# Editing a minibinder against a Mammaliicoccus mobilization protein

The target was a mobilization protein from Mammaliicoccus, possibly a single domain of it.

Target sequence: MTRSDQKAITFKITTKEYEKIKQIAKSCHMSPTEFSRHQALGNQITPTVLEVTDSENHVSSHRYNLLEKAYAKQKAKNLKITKDYQKAIENIHKDYEKVSIINQLIPYIQIDGTIDNEALKNDKDLLTALSQLDY

Starting binder sequence: DNIEEIKELAEYVEKLFESGDPDSEEKLWRGLIRLIRIIVSIFQELEEKGDPDNVEEFKELRELLKIAIKILKELIDDN

The two are predicted to dock like this:
Amino acid sequence: MTRSDQKAITFKITTKEYEKIKQIAKSCHMSPTEFSRHQALGNQITPTVLEVTDSENHVSSHRYNLLEKAYAKQKAKNLKITKDYQKAIENIHKDYEKVSIINQLIPYIQIDGTIDNEALKNDKDLLTALSQLDY
Amino acid sequence: DNIEEIKELAEYVEKLFESGDPDSEEKLWRGLIRLIRIIVSIFQELEEKGDPDNVEEFKELRELLKIAIKILKELIDDN
Repeated sequence: MTRSDQKAITFKITTKEYEKIKQIAKSCHMSPTEFSRHQALGNQITPTVLEVTDSENHVSSHRYNLLEKAYAKQKAKNLKITKDYQKAIENIHKDYEKVSIINQLIPYIQIDGTIDNEALKNDKDLLTALSQLDY
Repeated sequence: DNIEEIKELAEYVEKLFESGDPDSEEKLWRGLIRLIRIIVSIFQELEEKGDPDNVEEFKELRELLKIAIKILKELIDDN
């Protein structure tokens, strides 16, 4: 039996913390020690089954269900925010095209700030594009 | 913040347009072009930040842009 290759890590936790770890580890088919080791090493753990075995575990399962509902609600809210944001971006990119047409007016703005209407009237392509701006 | 300053500029431009004063036309054109360019500049800043919570700011600024473009089209049609 070779013990020189192993080290122990010891820390104290509350009884409530221990029972929580025990419940989570059970859902992963692990001992609390194995679960703690995997978490400390950064290993990925996937829960398989949750069981409710007594009144303490029943209260914990109720809190888990409340958290799951809150998580699902938040996930749906985030998806809606993302979709609304993407639509807003699409809309302002259409506006960039409109403003690029409006910027073609800048050369017709005279030093005194008035528009050179005689020159502008001859730019029929710009006048057509301006008349077709739509909201 | 910046949106309130832009709303004040838009109100100024609207008042100039509603006045119908020919002596205000140069201020109206300058204000209108400035308003439109500032709105687009803020669109670009908000898009660069990429914060999905900015959707309401996009909507507010787009409404101001709609007003500005409406005024621009009416000024062009009056010529």

Every structure and every effect on binding described here was computed, not measured.

1. The first edit was I36->A, in helix 2 of the binder. The predicted interaction gained strength over the starting design, which served as the first template. I36 had packed against target V99 and I102, and the smaller alanine kept both contacts. Binder I33 now reached target I106 and I109, while binder L65 reached target V99. Trimming the side chain probably let its neighbors settle closer to this hydrophobic surface. The variant became the template.

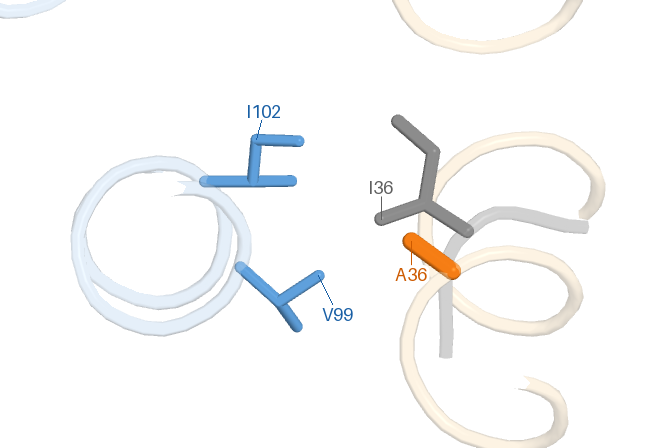
I36->A beside target V99 and I102, with the old side chain in gray, the new one in orange and target residues in blue. Throughout, dashed lines are the polar contacts of just the one model drawn; only those that persist from model to model count as bonds in the text.

2. For E25->L, in helix 2, computed affinity showed no real departure from the template. E25 had only grazed target I115, whereas the leucine lay against target G113. Binder W29 gained contact with target I109 and a hydrogen bond to the backbone of G113, and binder E26 traded G113 for target I111. However, binder I33 lost target I109, and binder L72 lost target L105. The gains and losses appeared to cancel, and the edit was not kept.

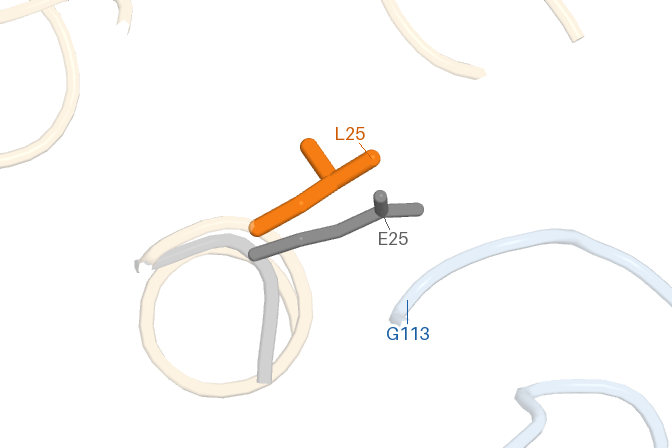
E25->L beside target G113, with the old binder superimposed on the new pose.

3. In the modelled complex, the Q44->R variant bound about as favorably as the template. The glutamine, in helix 2, had rested against target Y96. Arginine kept that contact and added a backbone hydrogen bond to the same residue, with no evident benefit. Both side chains have a nonpolar stem that can lie along an aromatic ring, which may have made them interchangeable. Q44 was retained.

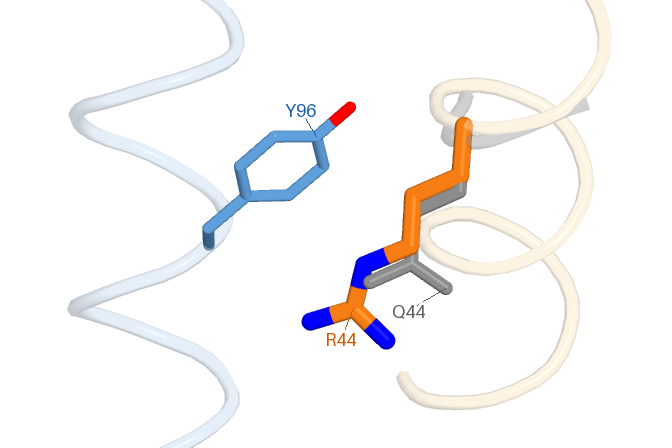
Q44->R beside target Y96.

4. The predicted consequence of E47->Q, in helix 2, was greatly weakened binding. E47 had packed against target I89 and H93 and formed hydrogen bonds to target H93 and Y96. The variant could not be placed reliably on the target, so its contacts were unknown. Glutamine is nearly the same size as glutamate, but it lacks the charge and replaces an acceptor oxygen with a donor group. The result suggested that this site depended on the carboxylate, and the template kept E47.

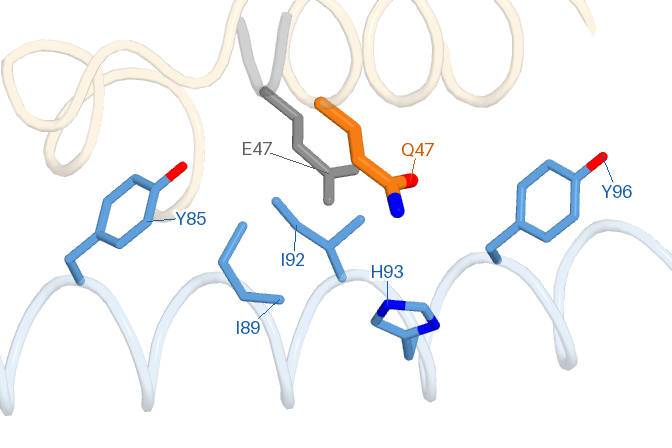
E47->Q with target Y85, I89, I92, H93 and Y96.

5. The N54->F variant, edited in helix 3, was predicted to be an improved binder. Neither the asparagine nor the phenylalanine made a lasting contact with the target, so the contacts did not explain the gain. An effect on the binder's own structure was possible, since asparagine is a relatively poor helix former. The variant became the template, now carrying A36 and F54.

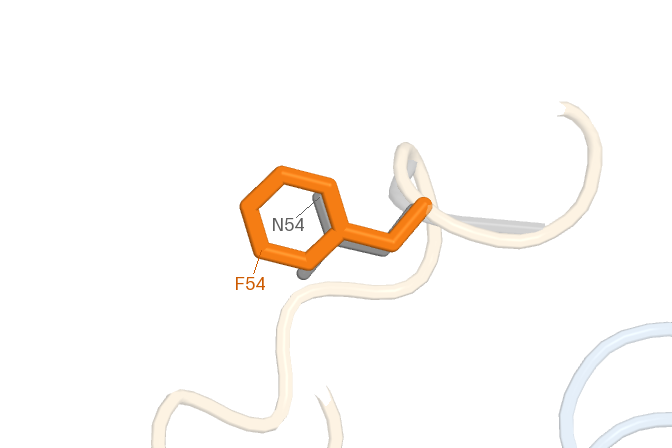
N54->F, with no target residue near enough to be drawn.

6. With K66->I, in helix 3, expected affinity for the target worsened. Both side chains packed against target Y135. Elsewhere, binder E26 shifted from target G113 to I111, binder W29 gained a hydrogen bond to the backbone of G113, and binder I33 reached target I102. Against this, binder F43 lost target D95 and binder R62 lost target I92. A stiff, branched side chain beside Y135 may have shifted the binder at the expense of these central contacts. The edit was discarded.

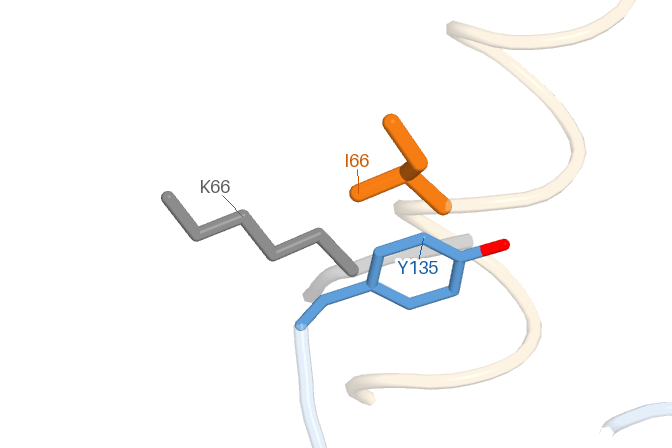
K66->I beside target Y135.

7. The modelled interaction of the K70->R variant kept roughly the strength of the template. Neither lysine nor arginine at this helix 3 position touched the target consistently. The exchange preserved a long, positively charged side chain, which probably left the target's surroundings much as they were. The template was unchanged.

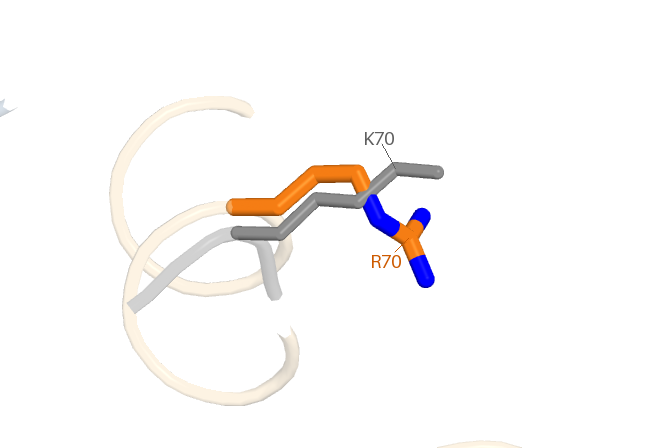
K70->R, with no target residue close enough to show.

8. For K66->G, computed affinity improved over the template. The lysine had packed against target Y135, which the glycine scarcely reached, and binder K73 now packed against that tyrosine instead. Glycine usually destabilizes a helix, but here removing the side chain may have given Y135 room to lie more favorably along helix 3. That reading also fitted the decline with the bulky isoleucine. G66 joined A36 and F54 in the template.

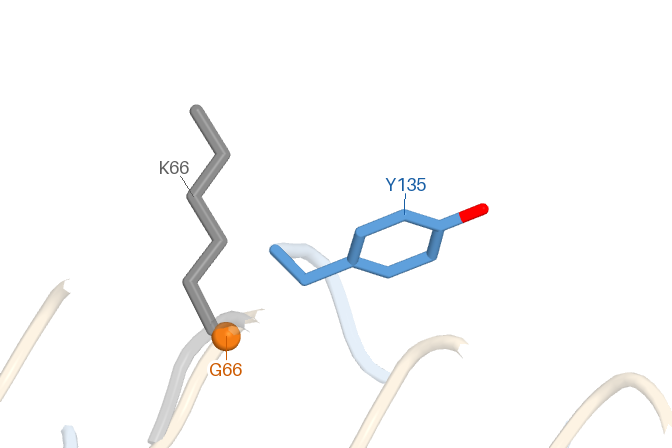
K66->G beside target Y135.

9. Q44->R was tried again on the updated template, and in the modelled complex the variant bound about equally well. By now Q44 itself had both the packing and the backbone hydrogen bond with target Y96, and arginine simply reproduced them. Its extra length and charge found no new partner, so glutamine stayed.

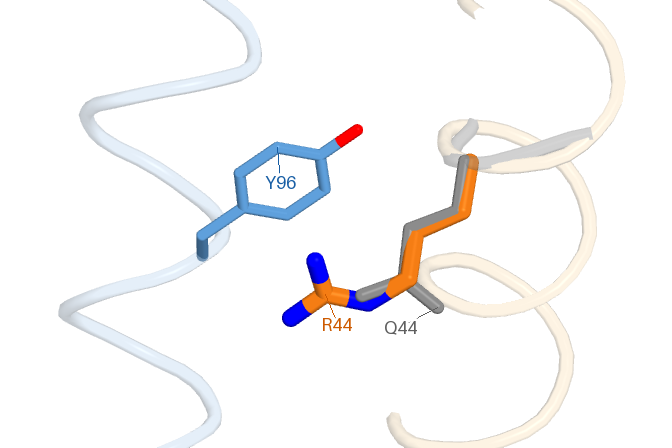
Q44->R and the neighboring target residue Y96.

10. The edit F43->G, in helix 2, sharply weakened predicted binding. The phenyl ring had lain against target I92, D95 and Y96, whereas glycine kept only a glancing contact with Y96. No other contacts appeared in compensation, as they had when positions 36 and 66 were trimmed. The edit probably left a cavity in the interface and may also have loosened the helix. F43 was retained.

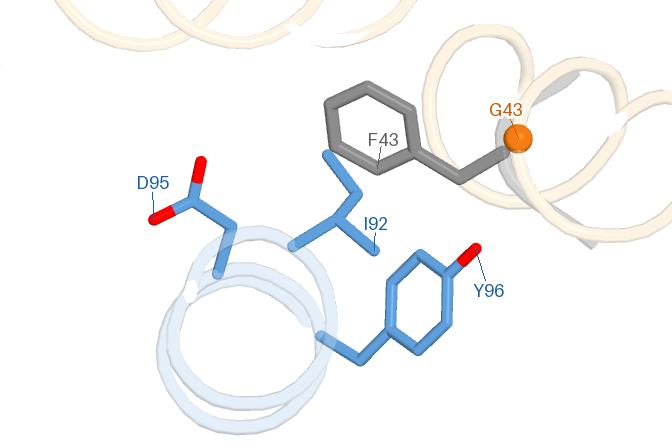
F43->G with target I92, D95 and Y96.

11. The L72->N variant, edited in helix 3, was predicted to be a severely impaired binder. L72 had packed against target I102 and L105. With asparagine, the arrangement of the complex was too uncertain for contacts to be assigned. A short polar amide was presumably a poor partner for two aliphatic side chains, which offer no hydrogen bonds in return for displaced water. The template kept L72.

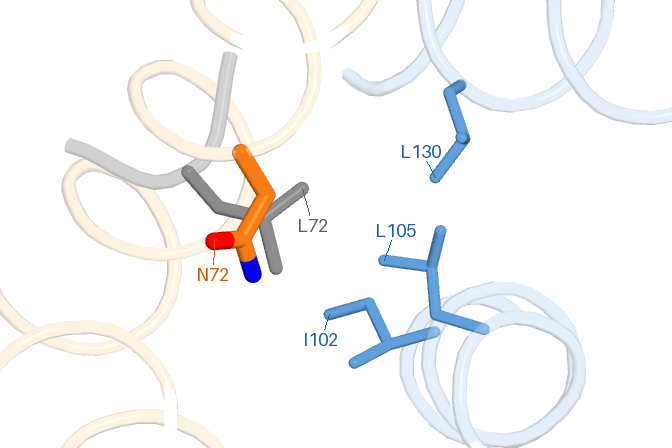
L72->N with target I102, L105 and L130, the variant superimposed on the earlier design's pose.

12. With F17->H, expected affinity for the target was essentially maintained. This position lay in helix 1, and neither ring made a persistent contact with the target, which probably explained why a more polar side chain was tolerated. The edit was not carried forward.

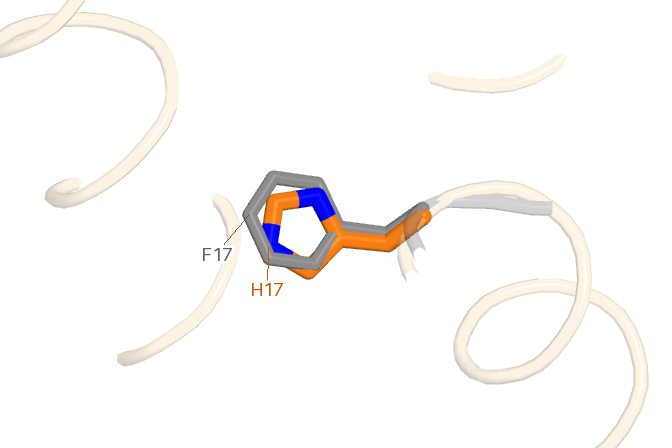
F17->H, with no target residue near enough to appear.

13. The predicted interaction of the D53->N variant was about as strong as that of the template. Neither residue, early in helix 3, held a steady contact with the target. The same kind of change, acid to amide, had been very costly at E47, suggesting that the value of a carboxylate depended on its having partners across the interface. D53 stayed.

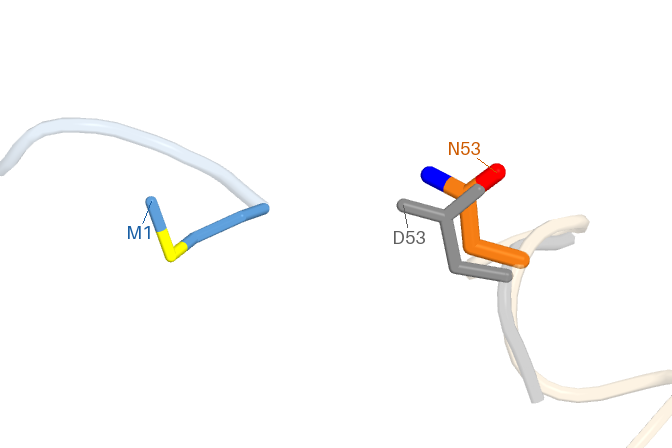
D53->N with target M1.

14. For F58->Y, in helix 3, computed affinity declined steeply from the template. F58 had packed against target I89 and I92. Tyrosine kept I92 but left I89, touching target A88 and N91 and forming a hydrogen bond to target D95. Binder R62 moved its packing from I92 to D95, and binder F43 lost target Y96. The hydroxyl apparently drew the ring out of its hydrophobic seat, and the new hydrogen bond did not repay the disturbed packing. The edit was discarded.

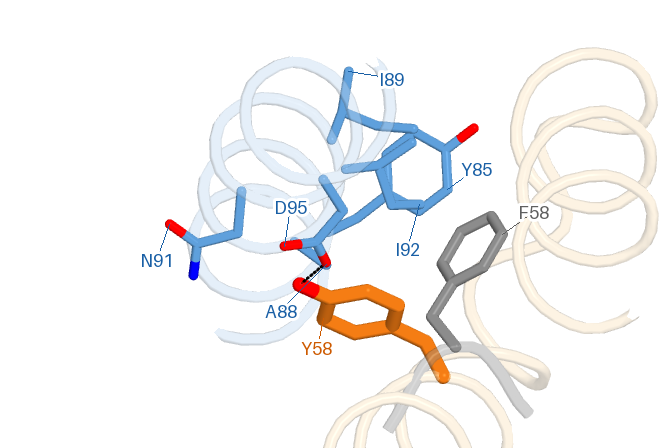
F58->Y with target Y85, A88, I89, N91, I92 and D95.

15. In the modelled complex, the K70->E variant bound less favorably than the template. In this template, unlike the one used for K70->R, the lysine packed against target Y135. Glutamate kept that contact and added a hydrogen bond, but binder K73 lost its packing against Y135, and binder R37 lost a hydrogen bond to target N103. A negative charge may also have been unwelcome near target D134 and the end of the chain. K70 was retained.

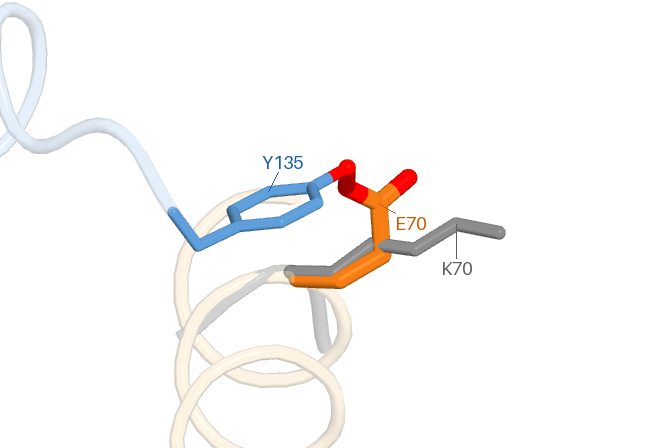
K70->E beside target Y135.

16. The predicted consequence of L72->G was much weaker binding. The leucine's packing against target I102 and L105 disappeared, and glycine made no stable contact in its place. Binder W29 and I76 both reached L105, and W29 took over target I109 from binder I33, but this rearrangement evidently could not replace the leucine. Together with the asparagine variant, the result pointed to a need for hydrophobic bulk at position 72. The template was unchanged.

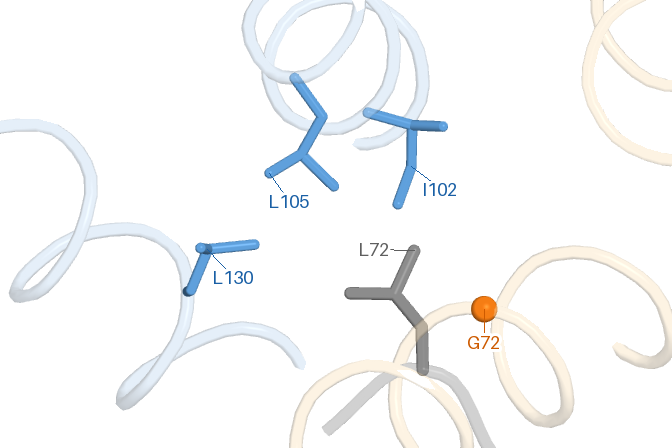
L72->G with target I102, L105 and L130.

The best design overall was variant 8, which combined I36->A, N54->F and K66->G. It was predicted to bind far better than the starting design, and its interface was modelled with confidence.

Final binder sequence: DNIEEIKELAEYVEKLFESGDPDSEEKLWRGLIRLARIIVSIFQELEEKGDPDFVEEFKELRELLGIAIKILKELIDDN

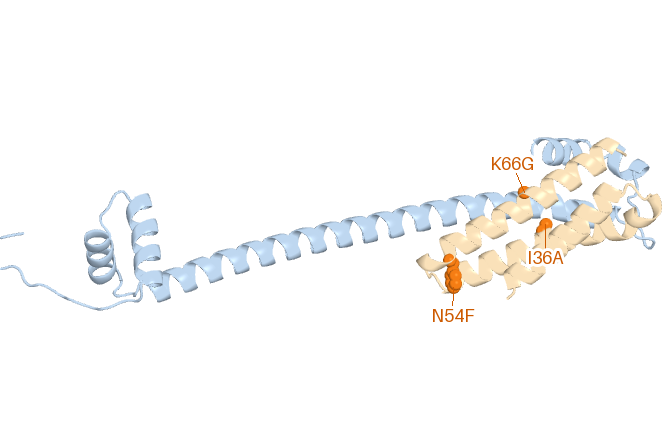
The whole final complex, with the target in pale blue, the binder in pale orange and the side chains that differ from the start as orange spheres.

The predictions favored a binder that laid helices 2 and 3 along a largely hydrophobic face of the target. Among the positions tested, the interface relied on an aromatic ring at binder 43 against target I92, D95 and Y96, a phenylalanine at 58 against target I89 and I92, and a leucine at 72 against target I102 and L105. It also relied on a glutamate at 47, hydrogen-bonded to target H93 and Y96. A salt bridge from binder R62 to target D95, and hydrogen bonds from binder R30 and K73 to the target backbone, were present at both start and finish, but those positions were never edited.

Small side chains were favored where neighbors could then reach the target: alanine at 36, facing target V99 and I102, and glycine at 66, beside target Y135. Phenylalanine at 54 helped without a visible contact, while the edits tried at 17, 25, 44 and 53 made little difference. The predictions argued against replacing E47 with its amide, stripping F43 or L72, making position 72 polar, placing isoleucine at 66, and trading established packing for a new hydrogen bond, as tyrosine did at 58 and glutamate at 70.